Scientist: A tyrosine at the start of a helix stands out in this site on 4-hydroxybenzoyl-CoA thioesterase from Alphaproteobacteria, with the opening loop and first helix of a 90-residue minibinder gathered around it.

The target is: MSIFTRDQSVTFGDCDPAGIVYYPNYYRWMDGTFHEYLRAVSSGHSGVCAQLGARGLGLMESKLAFRSPAVDGTVLRYAIEGITWANKSFDITYTAHDGDRLVLEGMERRGIFIEKDGRLRAGETAPLRALLGL

The starting binder is: GFLERQGREGSAEDLQDHADLVVRRIDAPIVLTIKVDRKKNEAALIFVPDADDADDEDFEPVELPGYDAAAVTTEKDGVTTVRARIRRRR

The predicted pose of the binder on its target:
């Protein structure tokens, strides 16, 4: 079902004084999961950007729904569940689990940012979709 | 909810980590919107390139190491919204 998975170990330094994950780390780990996927199936962020003439595969939106906390010593299985393609953006859906326990559901909206006439603009997504074999 | 247990509700202190997520990589000015819905235990980050044509006089300077930043926080119907103009300091 999922397109890609990776494990993220939660350490003491990832947690707040209440002993649960400091929530911005969940976003950083979700972003990291996309970039590991790009490395696994293609040439990673820099290589993909070079092939597309892009400045970056950048975030337009990043959203999490928090279902249960994670703590020091948790191993979170992040999963990319699917990618939905629009003309100028693509949406990536995620889950993260501690074993069978759902910790979060996530979504990122990204674009392929290209410099045109001195400005960053979102380009068409079809070349990236083709590059990933999707 | 979950976010309330962490003792954080989308404060300006969160801006550092969210700016590092995007601004460092693109190296371009952005407008970052953080929306935290405490009833749904959801948080969204919205990133828009800053075209300098937004004229919002409610922004106030924020100390954010490594960045020039200004922000405004609003609260409505259990949703905290932080809007921030952020640019990497050279």
């Amino acid at each position: 079902m999922s397109i890609f998975t990776r494990d993220q170990s939660v350490t003491f330094g990832d947690c707040d004084p209440a002993g649960i994950v400091y929530y911005p780390n969940y976003y950083r780990w979700m972003d990291g999961t996309f970039h590991e996927y790009l490395r696994a199936v293609s040439s990673g962020h820099s290589g993909v950007c070079a092939q597309l003439g892009a400045r970056g595969l950048g975030l337009m939106e990043s959203k999490l729904a928090f279902r249960s906390p994670a703590v020091d010593g948790t191993v979170l299985r992040y999963a990319i569940e699917g990618i939905t393609w629009a003309n100028k953006s693509f949406d990536i859906t995620y889950t993260a689990h501690d074993g069978d326990r759902l910790v979060l559901e996530g979504m990122e909206r990204r674009g392929i940012f290209i410099e045109k006439d001195g400005r960053l603009r979102a380009g068409e997504t079809a070349p990236l979709r083709a590059l990933l074999g999707l | 909810g979950f976010l309330e247990r962490q003792g954080r509700e989308g404060s300006a202190e969160d801006l550092q980590d969210h700016a590092d997520l995007v601004v460092r990589r693109i190296d371009a000015p952005i407008v970052l919107t953080i929306k935290v819905d405490r009833k749904k235990n959801e948080a969204a980050l919205i990133f828009v390139p800053d075209a300098d044509d937004a004229d919002d006089e409610d922004f106030e300077p924020v100390e954010l190491p490594g960045y020039d930043a200004a922000a405004v926080t609003t609260e409505k119907d259990g949703v905290t919204t932080v809007r921030a103009r952020i640019r990497r300091r050279r």

Colleague: That is target Y23. Nearby, the binder's second strand pairs with the target strand running from M60 to F66. All structures and outcomes here are computed predictions, with no binding measurements behind them. Each step alters the incumbent, the best design so far, which only a better variant replaces.

Scientist: What does Q6G+L45I do to the binder?

Colleague: Predicted binding is reduced. In the opening loop, glycine loses glutamine's packing and its hydrogen bonds to the backbone of target V21 and Y23. On the second strand, I45 keeps its backbone bond to target S62 and still touches Y27. The loop looks the likelier cause, but neither substitution is tested alone.

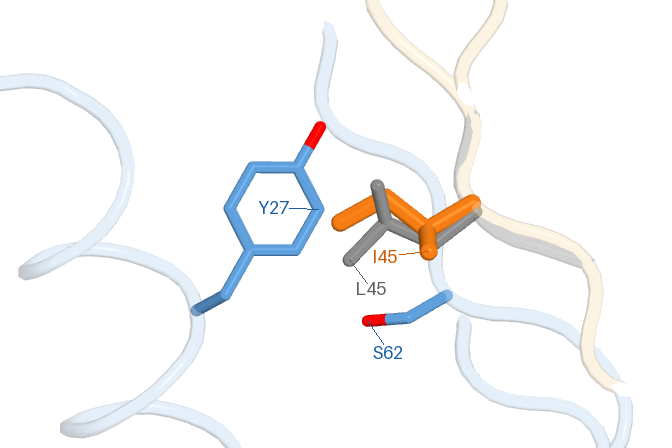
L45I beside target Y27 and S62, with the old side chain gray, the new one orange and target residues blue. Dashes in these pictures mark polar contacts in a single prediction; the text follows the consensus of the predictions, so the two can differ.

Scientist: And A44S, on the same strand?

Colleague: It is predicted to be harmless. Serine rests against target K63 as alanine does, and its hydroxyl finds no new partner.

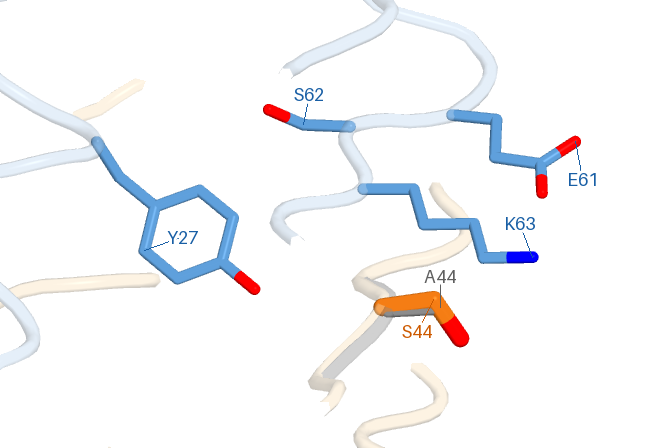
A44S with target Y27, E61, S62 and K63.

Scientist: What about something bulkier, N41W?

Colleague: Predicted binding is unchanged. This strand position bonds to target F66 backbone to backbone, which tryptophan can do just as well.

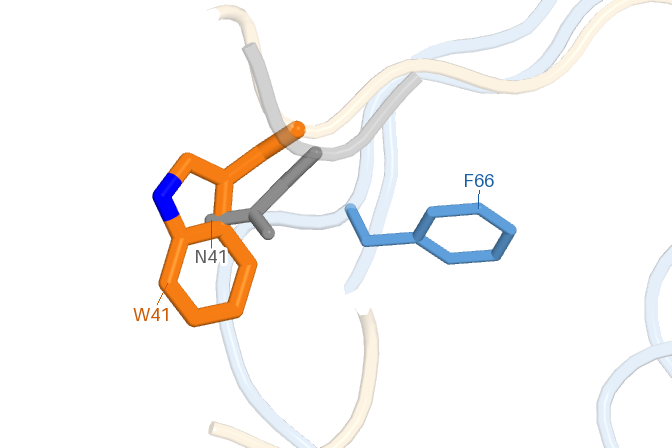
N41W next to target F66.

Scientist: How does F2L+H18N fare?

Colleague: It is a poorer predicted binder. Loop residue L2 still lies against target F66 and P69, but leaves Y26. In the helix, N18 preserves the hydrogen bond to target Y23 while losing histidine's packing against Y23, P24 and Y27. Either missing ring could be responsible.

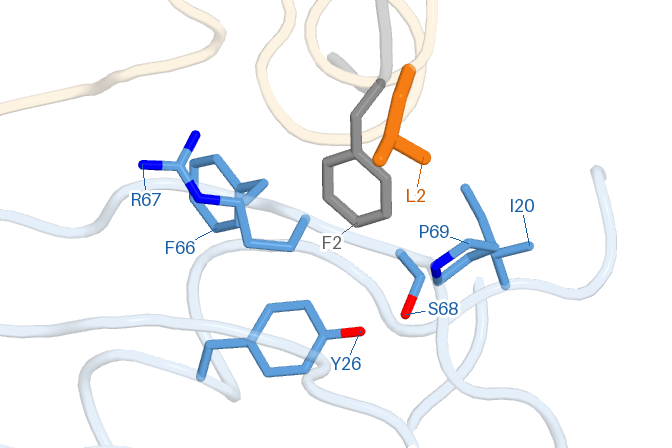
F2L among target Y26, F66, S68 and P69.

Scientist: Back on the strand, what comes of I46A?

Colleague: A weaker binder is expected. Isoleucine leans on target E61, whereas alanine only grazes it, and binder H18 loses its bond to target Y23. Alanine also favors strands less, which may contribute.

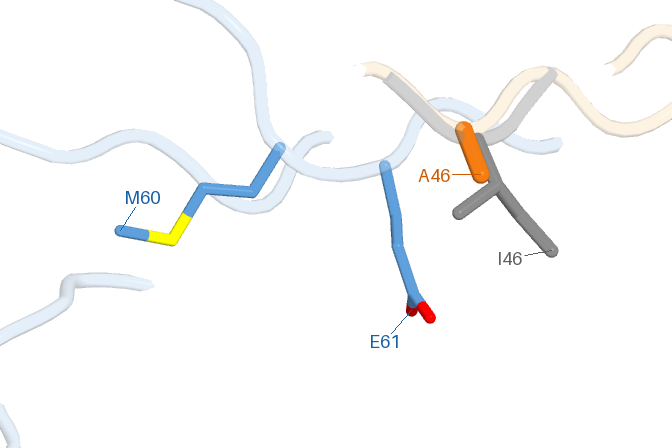
I46A opposite target M60 and E61.

Scientist: And Q6T+A43Y?

Colleague: The pair is predicted to be harmful. The shorter T6 merely brushes target I20 and loses the bonds to the target backbone. Binder Y43 still meets target F66, but its backbone no longer bonds to target Y27 or L64. The ring may crowd the strand pairing, though the two effects cannot be separated.

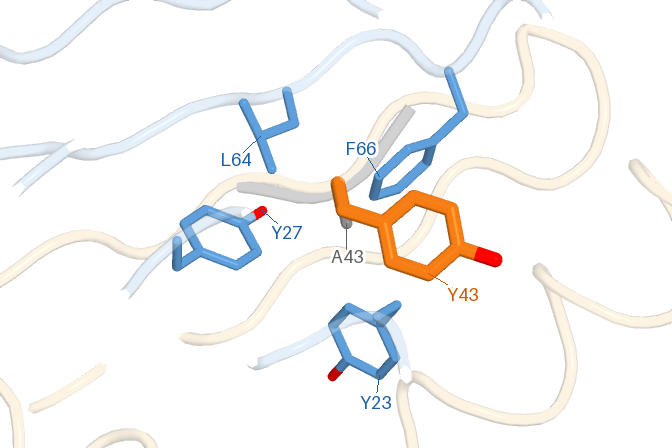
A43Y with target Y23, Y27, L64 and F66.

Scientist: What happens with F2P+R25K?

Colleague: Predicted binding stays about level. Proline retains contact with target F66 and P69. In the helix, lysine keeps the salt bridge to target D31 but drops the hydrogen bond to H35. Binder Q6 gains a bond to target D16, which may offset the losses.

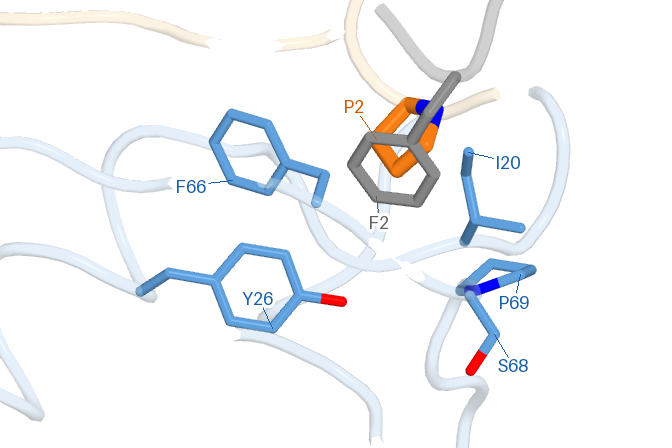
F2P near target Y26, F66, S68 and P69.

Scientist: What about F47V, farther along the strand?

Colleague: Predicted binding is improved, and this becomes the incumbent. Valine keeps phenylalanine's contacts with target L59 and M60, including the backbone bond. Elsewhere, binder L21 reaches target Y27, and binder V36 and A43 reach target Y23, while some helix contacts fade. A compact, beta-branched residue suits a strand and may let the binder settle differently.

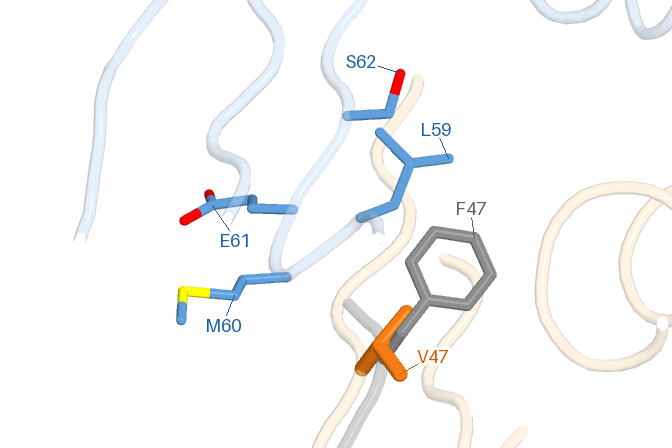
F47V alongside target L59, M60, E61 and S62.

Scientist: With V47 in place, what does D50N do?

Colleague: It makes no real difference to predicted binding, so D50 stays. Unlike aspartate, this loop asparagine touches target R119 and L120 and bonds to the L120 backbone, while binder I46 loses target E61. New contacts need not mean a net gain.

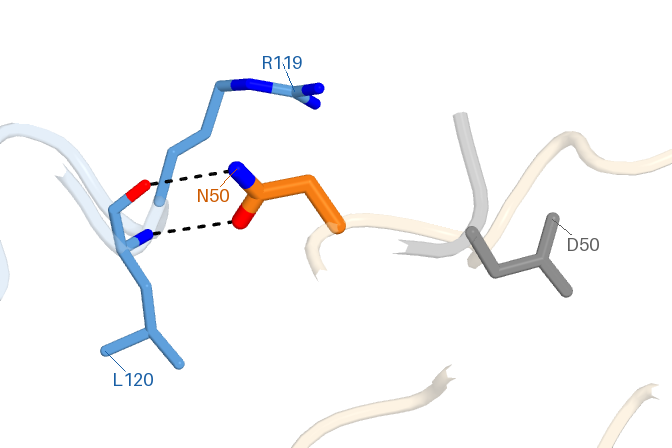
D50N near target R119 and L120, with the old binder laid onto the new pose.

Scientist: And A44S on this incumbent?

Colleague: Again it is predicted to be harmless, and is not kept. The backbone bond to target Y27 persists, and added contact with target K63 brings no evident benefit.

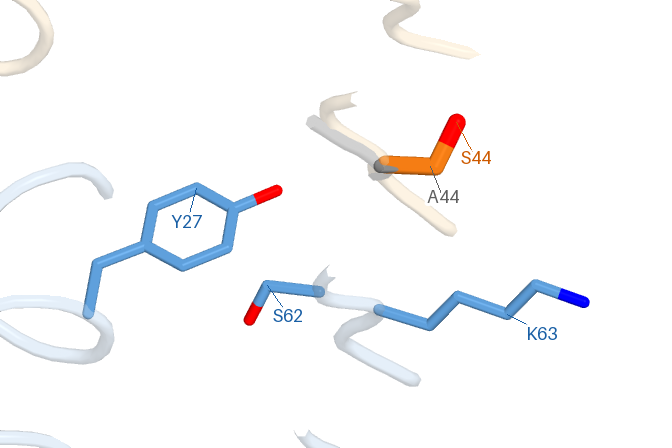
A44S beside target Y27, S62 and K63.

Scientist: What follows from V22K in the helix?

Colleague: Predicted binding is sharply reduced. Valine only skims target L59, and the lysine variant cannot be placed reliably on the target, so its contacts are unknown. Perhaps a long, charged side chain has no room beside that hydrophobic residue.

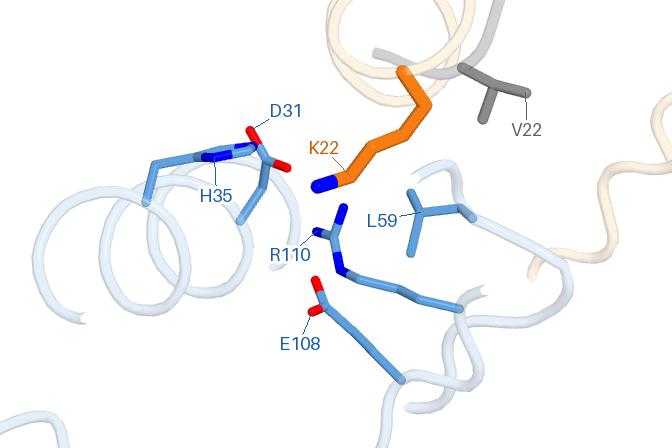
V22K laid onto the earlier design's pose, near target D31, H35, L59 and R110.

Scientist: How about D27L, in the loop after the helix?

Colleague: That gives a poorer predicted binder. Both residues hardly reach target R55, and leucine adds only a glancing touch on L120. Binder V36 and A43 lose target Y23, and binder V47 loses target L59, but the local contacts do not explain why.

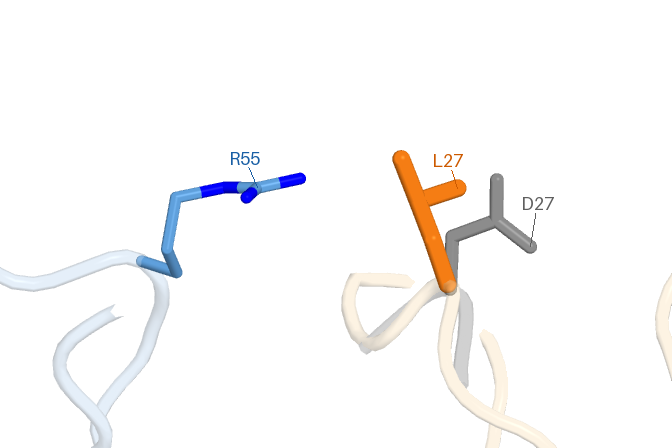
D27L next to target R55.

Scientist: What does L45A do?

Colleague: It is expected to make a weaker binder. The backbone bond to target S62 survives, but packing against target Y27 and S62 disappears, and binder H18 stops resting on target Y23 and P24. Leucine's bulk seems to support both strand and helix at the interface.

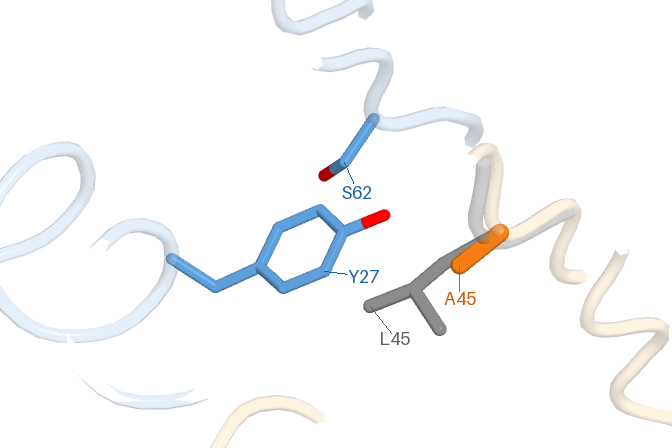
L45A with target Y27 and S62.

Scientist: And the helix pair D14A+R25E?

Colleague: Together they are predicted to be helpful, and both enter the incumbent. A14 trades a hydrogen bond to target Y22 for packing against Y23. E25 still bonds to target H35 and forms a salt bridge with R110, although it now sits near the like charge of target D31, arginine's former partner. The new pairing may outweigh that repulsion, but neither substitution can take the credit alone.

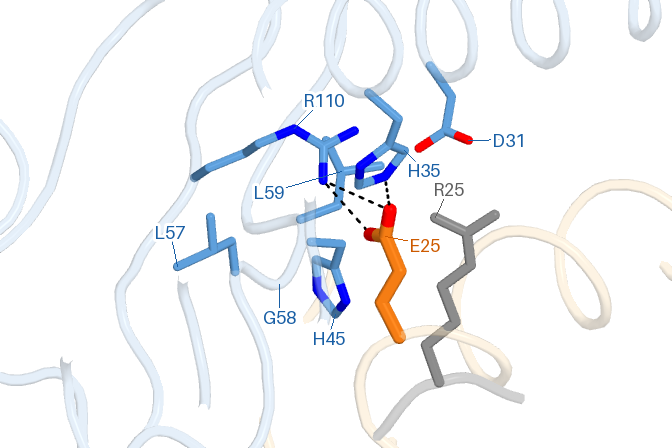
R25E among target D31, H35, L59 and R110.

Scientist: What about L3I in the opening loop?

Colleague: Predicted binding is unchanged, so L3 remains. Isoleucine holds on to target F66 and lets go of Y23, which binder Q6 now lies against, perhaps in compensation.

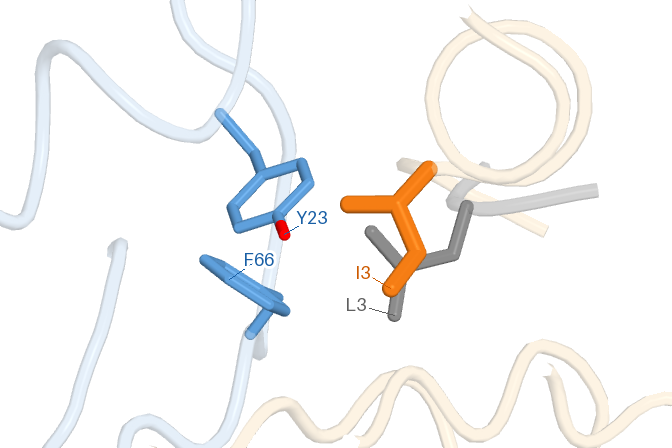
L3I near target Y23 and F66.

Scientist: How does A28E+N41D turn out?

Colleague: This step is predicted to be harmless, and the incumbent stands. Loop residue E28 makes fuller contact with target L120, while D41 keeps the backbone bond and packing with target F66. As with tryptophan, the side chain at binder position 41 seems to matter little.

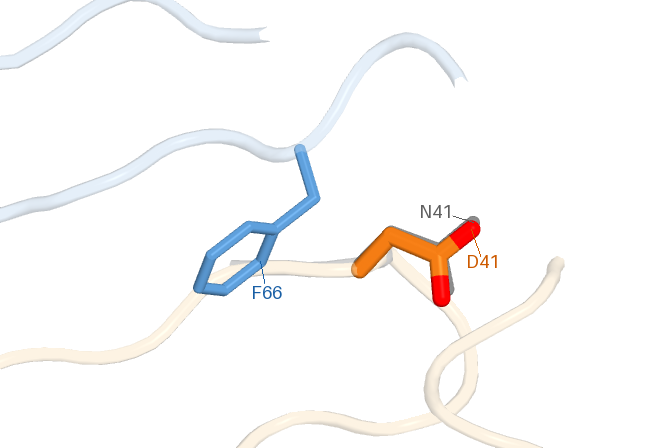
N41D beside target F66.

Scientist: And E9V, in the opening loop?

Colleague: It is a better predicted binder and takes over as the incumbent. Glutamate has no lasting contact, whereas valine sits against target Y23. Binder R8 also meets target Y22, and the backbone of binder A14 bonds to that tyrosine. Covering an aromatic ring with a nonpolar side chain plausibly accounts for the gain.

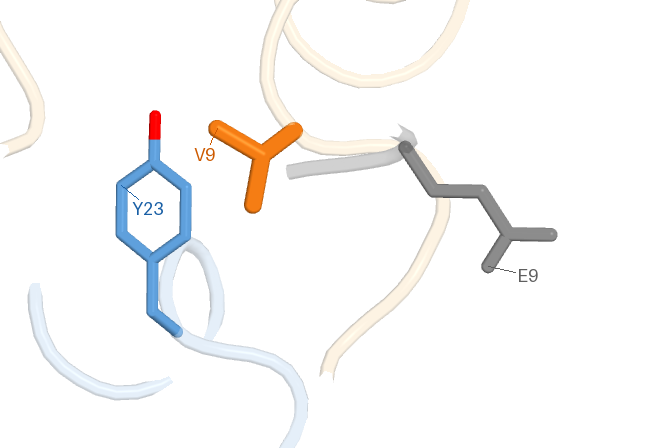
E9V next to target Y23.

Scientist: What does A44Q do?

Colleague: Predicted binding holds steady, and alanine stays. Where alanine only brushes the target, glutamine hydrogen-bonds to target E61 and lies along K63. However, binder R24 loses its salt bridge to target D31, and a new polar bond may do little more than replace bonds to water.

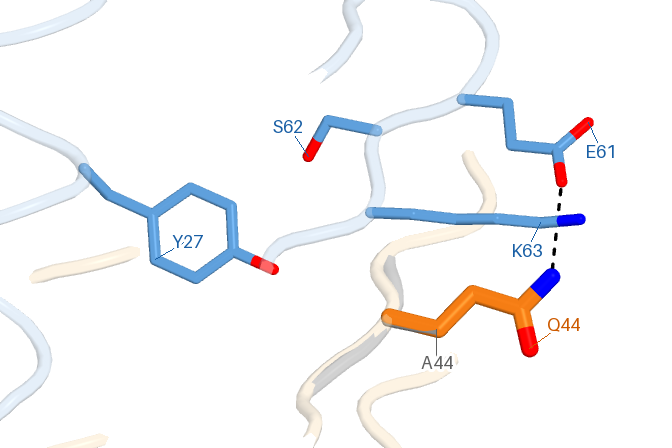
A44Q with target Y27, E61, S62 and K63.

Scientist: And V47M?

Colleague: It is predicted to be harmful. Methionine keeps valine's contacts with target L59 and M60 and even adds E61, so contacts alone do not explain it. Since valine also outranks phenylalanine, a short, branched shape probably fits this strand position better.

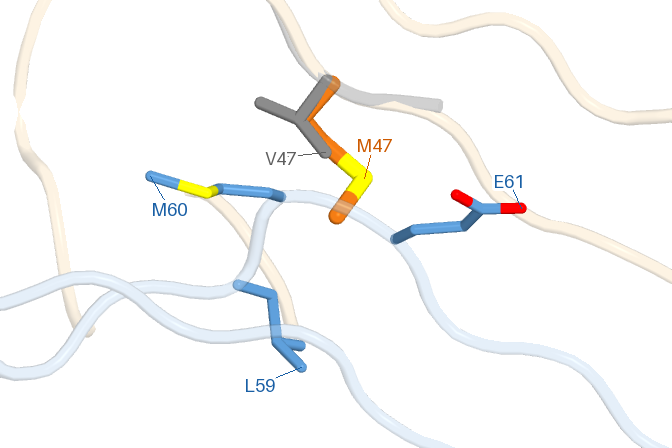
V47M alongside target L59, M60 and E61.

Scientist: Which design ranks highest overall?

Colleague: The one carrying E9V+D14A+R25E+F47V. It is expected to be a much stronger binder than the start, and its interface is modelled with confidence.

Its sequence is: GFLERQGRVGSAEALQDHADLVVREIDAPIVLTIKVDRKKNEAALIVVPDADDADDEDFEPVELPGYDAAAVTTEKDGVTTVRARIRRRR

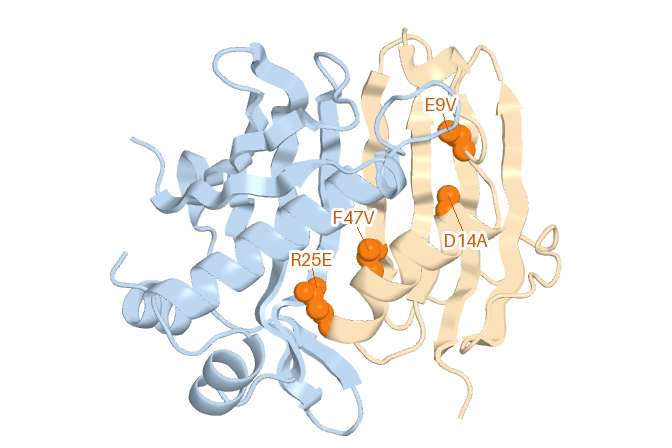
The whole final complex, with the target pale blue, the binder pale orange and side chains that differ from the start as orange spheres.

Scientist: So what does this target want from a binder?

Colleague: The predictions favor a strand whose backbone at positions 41, 43, 45 and 47 pairs with target F66, L64, S62 and M60. Along it, they prefer compact valine at 47, and leucine at 45 and isoleucine at 46 over alanine. Binder positions 41 and 44 tolerate every replacement tried.

Around target Y22, Y23 and Y27, they favor nonpolar packing from binder V9 and L21, with hydrogen bonds from binder Q6, D17 and H18. Alanine at 14 is favored together with glutamate at 25, which faces target H35 and R110.

Above all, the predictions argue against lysine in place of the small, nonpolar binder V22, and also against leucine at 27 or methionine at 47. Shortening binder Q6, replacing H18 or enlarging A43 looks risky too, although that evidence comes only from paired substitutions.